# Mutating a nanobody against a DUF2442 protein

The starting design is a 119-residue nanobody set against a DUF2442 domain-containing protein from Phycisphaerae.

Target sequence: MKSSKRGQNTSDLEVTNISQHGFWLWLNGTEYFLPFARFPWFKDATIAEITDVELLHGHHLHWPRLDVDLSAEMLQDPTKYPLVSK

Starting nanobody: QVQLQESGGGLVQAGGSLRLSCAASGITLSKYIMAWYRQTPGKQRERIAIIYKTGRTAYVDSVKGRFTISRDDAKNTMYLQMNSLIPEDTAVYYCNLMSPTPEELGQFWGRGTQVTVSS

Predicted complex (target, then binder):
């Protein structure tokens, strides 16, 4: 379904859809779903805050307006990043 | 060992005010995204206020204008100022810390403090 062939190099990071349950992130040819249930800090964020994301060093996702840092691996293999709940 | 301790709950008449506090030990609160949740019996826990590391706040519509989330970094304490209380605000209130970093992805919860608003 996602097969847009616009420039594939350094601009392959984009928030593509936002719903009541989470948002979709295009990252280097693959689309990932970030559910608000797993990433609760995004639920109350504005569209401007969620869509303002940058990829650093090829693996670090940074949302500067929220000061949120995730790794690409957290999206690609979420089982390796269990939630710490105390 | 991380521990969160809520205080300031209790019984208050409608129209009154309370200030909830969440004191932390074992961590520095300002490094986390912080929130207050509340829960009534039989319902899911609801987030009502959030404060981001940048200082930006957001509230659910039902408390907007009446509740204010804040933090005091010198005391390592988060607050919820609750004004113009109504009976529908009766709930157990929980403080919540969220760590979005790869090194410590997760949440920490307090044990909760009861707020009861009488009419």
């Amino acid at each position: 379904m996602k097969s847009s062939k616009r420039g594939q190099n350094t601009s392959d990071l984009e928030v593509t859809n936002i719903s009541q349950h989470g948002f979709w992130l295009w990252l280097n040819g693959t689309e990932y779903f970030l559910p608000f249930a797993r990433f609760p800090w995004f639920k109350d964020a504005t569209i401007a805050e969620i869509t303002d994301v940058e990829l650093l060093h090829g693996h670090h996702l940074h949302w500067p307006r929220l000061d949120v840092d995730l790794s690409a691996e957290m999206l690609q293999d979420p089982t390796k990043y269990p939630l710490v709940s105390k | 060992q991380v521990q969160l301790q809520e205080s300031g709950g209790g019984l208050v008449q409608a129209g009154g005010s309370l200030r909830l506090s969440c004191a932390a030990s074992g961590i520095t609160l300002s490094k986390y995204i912080m929130a207050w949740y509340r829960q009534t019996p039989g319902k899911q826990r609801e987030r009502i206020a959030i404060i981001y590391k940048t200082g930006r706040t957001a509230y659910v519509d039902s408390v907007k204008g009446r509740f204010t989330i804040s933090r005091d970094d010198a005391k390592n304490t988060m607050y919820l100022q609750m004004n113009s209380l109504i009976p529908e605000d009766t709930a157990v209130y929980y403080c919540n810390l969220m760590s979005p970093t790869p090194e410590e992805l997760g949440q920490f919860w307090g044990r909760g403090t009861q707020v009861t608003v009488s009419s």

Residues are numbered sequentially along each chain, without an antibody numbering scheme. Every structure and outcome here is a computer prediction, not a laboratory measurement.

The nanobody's CDR3 loop lies across the target's W41 and M74 and pairs its backbone with the target strand running from V84 to K86. CDR1 reaches W41 through I33. The nanobody's R47, K53 and R56 form salt bridges with the target's D44, D67 and E49, respectively.

Each round mutates the template, meaning the best design so far, and is compared with it. Mutations are always in the nanobody.

## Round 1: S99I, P102I and L105I

Together, the CDR3 mutations S99I, P102I and L105I are predicted to boost binding. Position 102 shifts from the target's L70, S71 and M74 to its H60, D69 and L70. I105 keeps leucine's contacts with the target's W41, M74, L83 and V84 and adds F39. Position 99 loses its faint touch on W41.

Better nonpolar packing is a plausible explanation, though no single mutation can take the credit. All three enter the template.

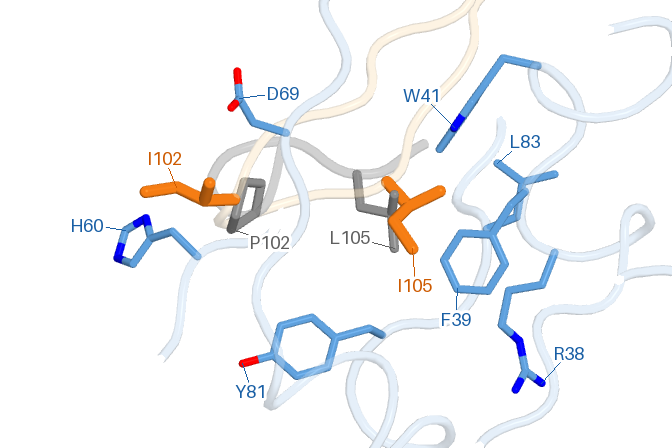
L105I and P102I near the target's F39, W41, H60 and D69, with old side chains in gray, new ones in orange and target residues in blue. Throughout, dashed lines are the polar contacts of just the one model drawn; some don't hold up in repeat predictions, and the text doesn't count them.

## Round 2: Q107H

Q107H, in CDR3, is predicted to diminish binding. Glutamine rests against the target's L83 and S85 and hydrogen-bonds to S85. Histidine gives these up for a contact with the target's P40, although the backbone bonds to V84 and K86 survive. The flexible amide may follow this strand better than a rigid ring does. Q107 stays.

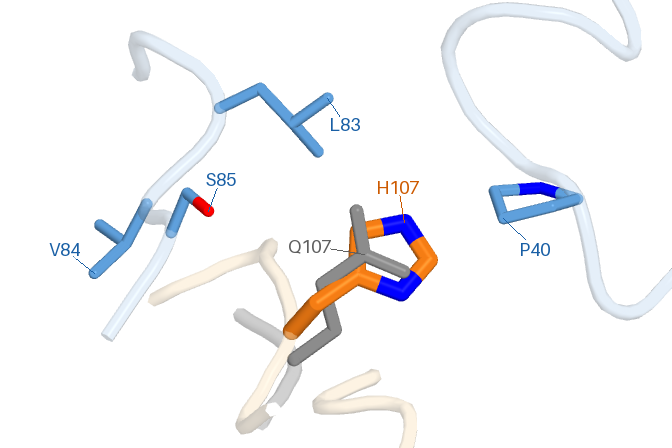
Q107H with the target's P40, L83, V84 and S85.

## Round 3: G106A

The CDR3 mutation G106A is predicted to stabilize the complex greatly. Glycine only grazes the target's L83 and V84, whereas alanine packs against its K86. The added methyl group may also restrain the nanobody's backbone between positions 105 and 107, both of which pair with the target strand. A106 joins the template.

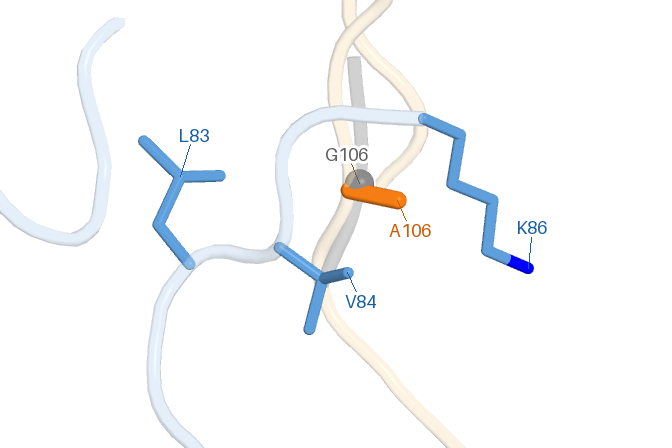
G106A beside the target's L83, V84 and K86.

## Round 4: T101I, A106V and F108Y

Combining T101I, A106V and F108Y in CDR3 is predicted to destabilize the complex. Positions 106 and 108 still lean on the target's K86, and position 101 remains at the fringe, near its D69 and M74. Elsewhere, the nanobody's I105 loses touch with the target's P82. The extra bulk brings no new packing partners, but the contacts do not single out a culprit. The template is unchanged.

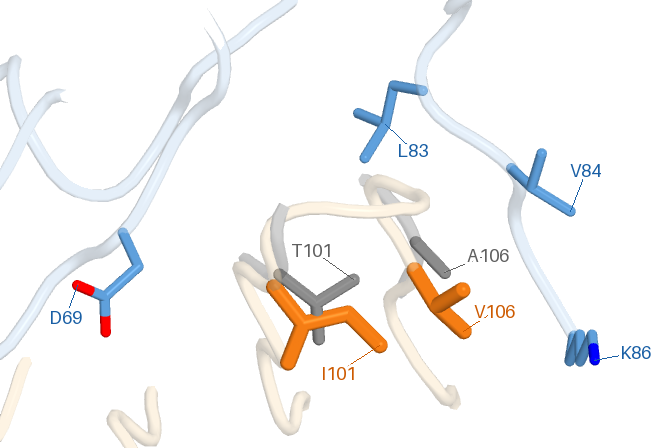
A106V and T101I with the target's D69, L83, V84 and K86.

## Round 5: K53Y

With K53Y in CDR2, predicted binding diminishes sharply. Lysine packs against the target's D67, bonds to its backbone and forms a salt bridge with its side chain. The variant cannot be placed reliably, so tyrosine's contacts are unknown. Losing a positive charge beside an aspartate is a likely cause, and K53 is retained.

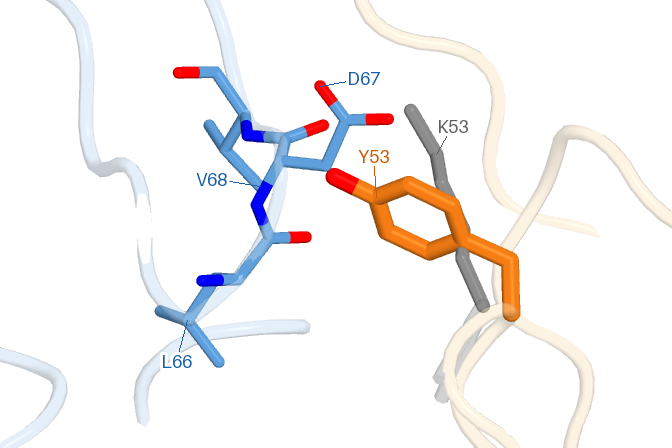
K53Y, with the variant laid onto the earlier design's pose, near the target's L66, D67 and V68.

## Round 6: I105V

Shortening a CDR3 side chain with I105V is predicted to diminish binding. Valine still meets the target's F39, W41, M74 and L83 and keeps the backbone bond to V84, but it no longer reaches P82. With one carbon fewer, it probably fills this hydrophobic pocket less completely. The template keeps isoleucine.

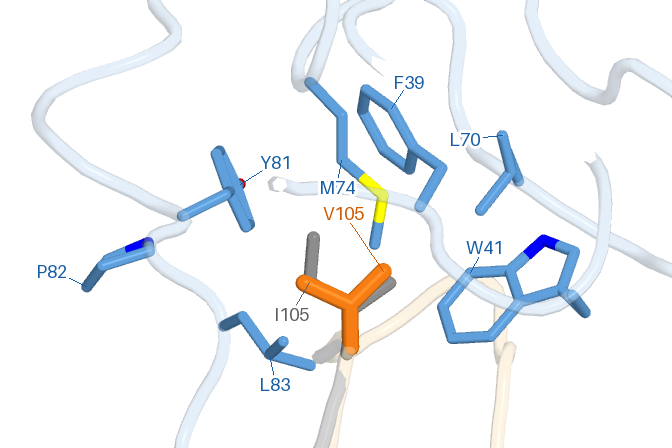
I105V among the target's F39, W41, M74, P82 and L83.

## Round 7: P100A

P100A, in CDR3, is predicted to give binding a large boost. Alanine preserves proline's packing on the target's W41 and V68 and adds a backbone hydrogen bond with its D69. Nearby, the nanobody's I102 gains the target's S71, and I105 gains R38.

Proline has no backbone NH to donate, so replacing it plausibly lets the loop pair with the target strand and settle more closely. This variant becomes the template.

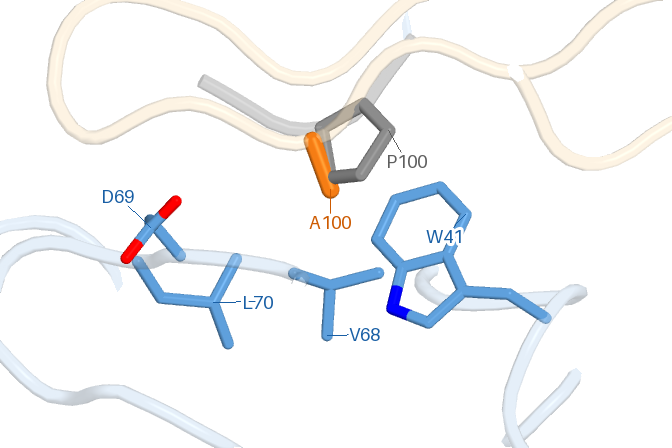
P100A with the target's W41, V68, D69 and L70.

## Round 8: A100P, I105L and Q107G

The CDR3 trio A100P, I105L and Q107G is predicted to destabilize the complex severely. In the template, these positions bond to the target's backbone at D69, V84 and K86, but the variant has no dependable placement to compare. Proline removes a hydrogen bond donor, leucine changes the shape offered to the pocket and glycine may loosen the loop. Their shares cannot be separated, and none is kept.

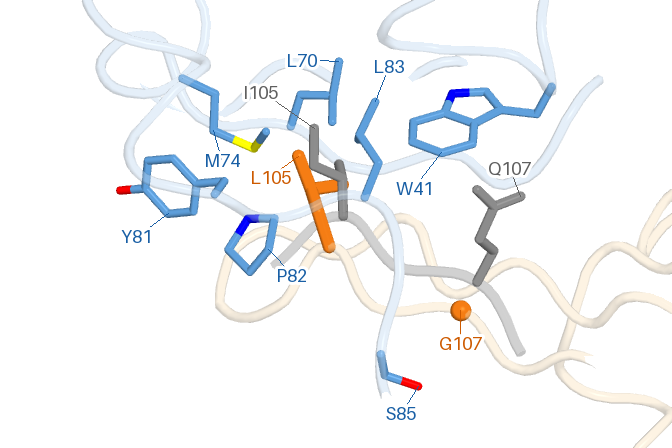
I105L and Q107G with the target's W41, M74, L83 and S85.

## Round 9: I105Y

Predicted binding diminishes with I105Y. Tyrosine stays on the target's W41, M74 and L83, trades R38, F39 and P82 for L70 and Y81, and hydrogen-bonds to the backbone of S71. Meanwhile, the nanobody's T101 loses the backbone bond it makes with the target's D69 in the template. The large ring seems to fit at the expense of the neighboring strand pairing, so I105 remains.

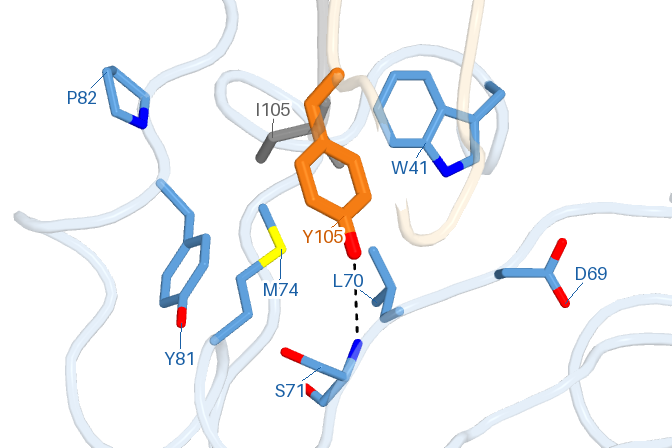
I105Y with the target's W41, D69, L70, S71 and Y81.

## Round 10: T54V

The CDR2 mutation T54V leaves predicted binding essentially unchanged. Threonine just brushes the target's R65, and valine makes no lasting contact. Swapping a hydroxyl for a methyl appears to matter little at this edge of the interface. The template keeps T54.

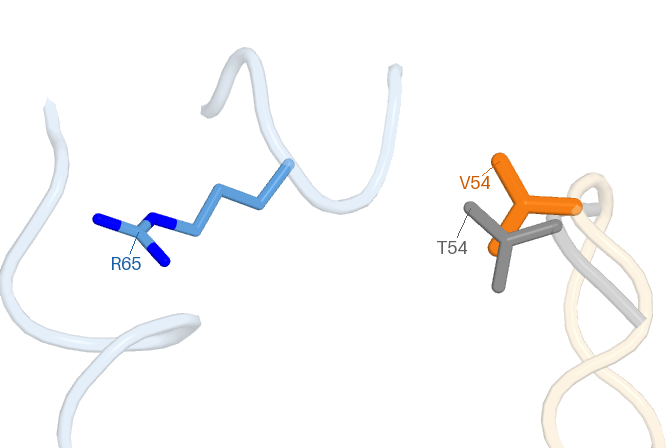
T54V near the target's R65.

## Round 11: I105E

I105E is predicted to diminish binding drastically. Glutamate forms a salt bridge with the target's R38 and still touches W41 and M74, but it loses F39, P82, L83 and the backbone bond to V84. The bond between the nanobody's T101 and the target's D69 also goes. A salt bridge probably cannot repay the cost of putting a charge in a greasy pocket, and the mutation is dropped.

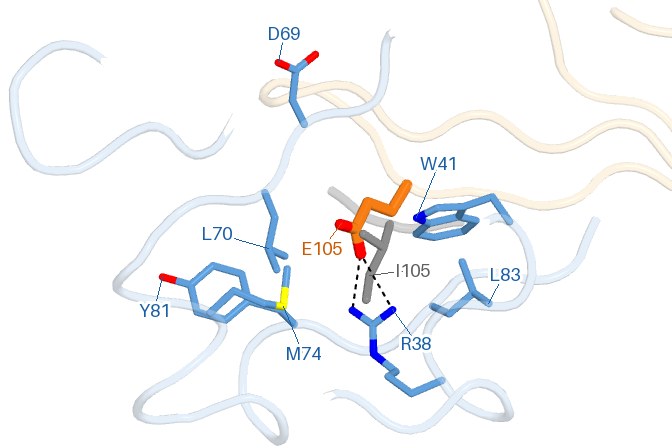
I105E with the target's R38, W41, M74 and L83.

## Round 12: Y52L, I102V and E104M

Y52L in CDR2, with I102V and E104M in CDR3, is predicted to destabilize the complex heavily. In the template, Y52 hydrogen-bonds to the target's backbone at W41, D44 and A45, I102 packs on its H60, L70 and S71, and E104 forms a salt bridge with its K86.

No trustworthy arrangement emerges for the variant. Removing a hydroxyl and a charge while trimming a hydrophobic side chain could hurt in several ways, so the cause stays open. The template stands.

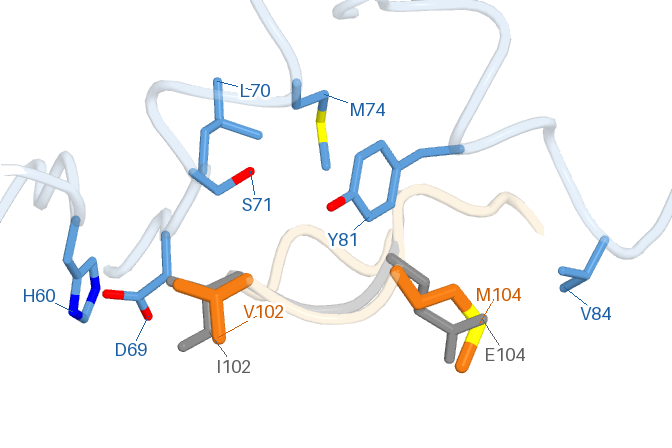
I102V and E104M with the target's H60, L70, S71 and V84.

## Round 13: Y52R, K53Y and T101P

Y52R and K53Y in CDR2, joined by T101P in CDR3, are predicted to diminish binding steeply. The template uses these positions to hold the target's backbone around D44, its D67 side chain and its backbone at D69. Where the variant sits is uncertain. K53Y had a similar effect alone, so this round says little about the other two mutations. All three are discarded.

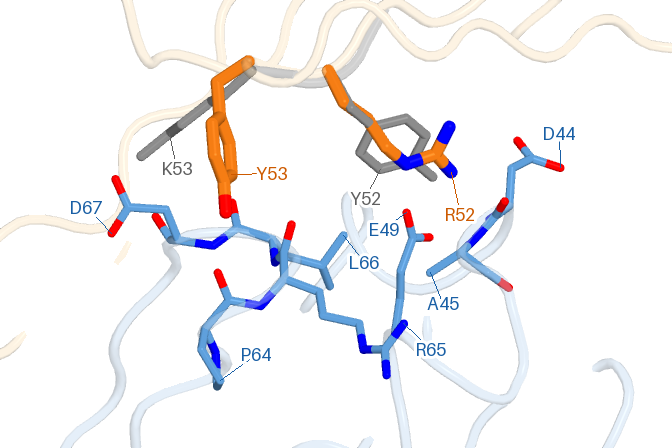
Y52R and K53Y, with the variant laid onto the earlier design's pose, near the target's D44, A45, L66 and D67.

## Round 14: A100F

A100F is predicted to destabilize the complex substantially. Phenylalanine still packs on the target's W41 and V68, but positions 100 and 101 both lose their backbone bonds to its D69. The nanobody's I102 and I105 also let go of the target's S71 and R38, respectively. Unlike proline, phenylalanine has a backbone NH, so its bulk is the likely obstacle to pairing. Alanine stays.

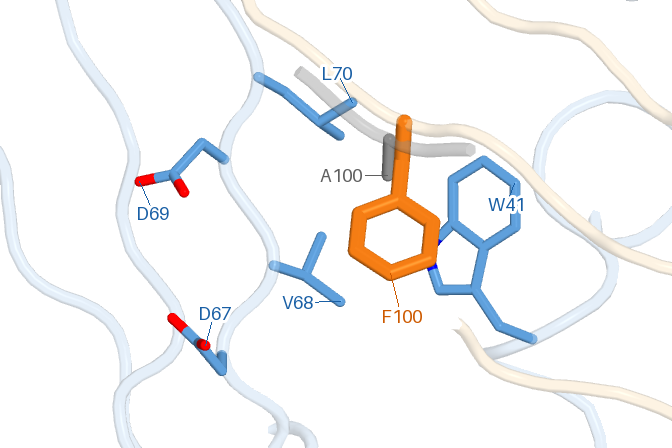
A100F with the target's W41, V68 and D69.

## Round 15: A100P, I102P and L105 restored by I105L

Returning to the starting residues through A100P, I102P and I105L is predicted to diminish binding. Positions 100 and 101 lose their backbone bonds with the target's D69. P102 touches D69 and bonds to S71 but leaves the target's H60 and L70, while L105 misses its R38 and P82. The pattern fits the earlier gains at these positions, though it isolates none of them. The template does not change.

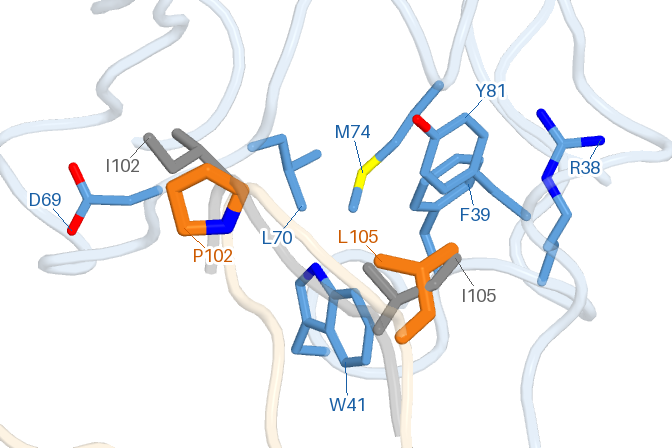
I105L and I102P with the target's R38, F39, W41, D69 and L70.

## Round 16: T101Y

The CDR3 mutation T101Y is predicted to destabilize the complex. Threonine's backbone bonds to the target's D69, whereas tyrosine only skims D69 and M74. The nanobody's A100 loses its bond to D69 too, and a new backbone bond from I102 to the target's S71 apparently does not compensate. The ring may be nudging the loop off the strand. T101 is kept.

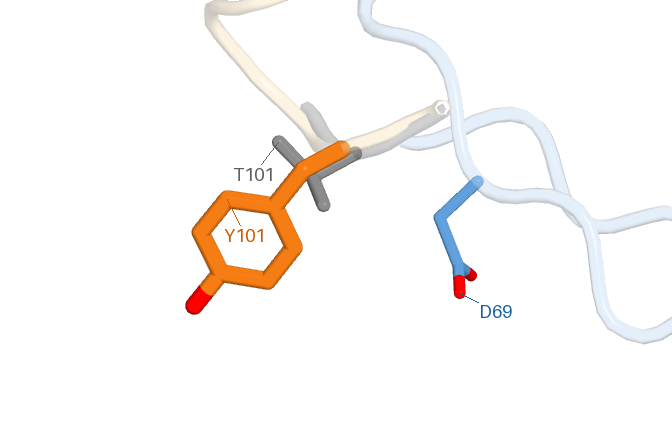
T101Y beside the target's D69.

## The final design

The best design is the template from round 7, carrying S99I, P100A, P102I, L105I and G106A, all in CDR3. It is predicted to bind far better than the start, and its modelled interface is a confident one.

Final nanobody: QVQLQESGGGLVQAGGSLRLSCAASGITLSKYIMAWYRQTPGKQRERIAIIYKTGRTAYVDSVKGRFTISRDDAKNTMYLQMNSLIPEDTAVYYCNLMIATIEEIAQFWGRGTQVTVSS

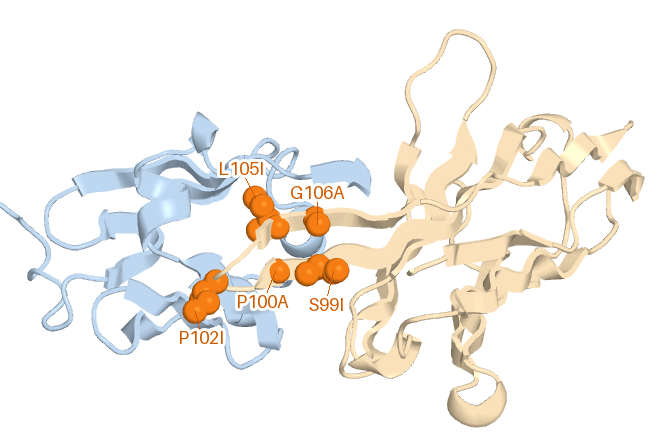
The final complex, with the target in pale blue, the nanobody in pale orange and side chains that differ from the start as orange spheres.

## What this target wants

The predictions favor a CDR3 that pairs its backbone with two target strands. At the target's D69, that calls for a small residue with a free NH at nanobody position 100, with threonine next door at 101. Along the target's V84 to K86, alanine is preferred to glycine at nanobody position 106, and glutamine to histidine at 107.

Between those strands, the target's pocket of F39, W41, M74, P82 and L83 favors a medium-sized, nonpolar side chain at nanobody position 105. Isoleucine does better than valine, tyrosine or glutamate. The nanobody's M98 and I102 add nonpolar packing, though neither is tested alone.

Around this core, the predictions favor a positive charge at nanobody position 53, facing the target's D67. The best design also keeps Y52's hydrogen bonds and the salt bridges from R47, R56 and E104 to the target's D44, E49 and K86, whose individual worth is untested.

The changes to avoid, on these predictions, are proline at nanobody position 100, aromatic bulk at 100 or 101, a smaller, much larger or negatively charged side chain at 105, and trading away the lysine at 53.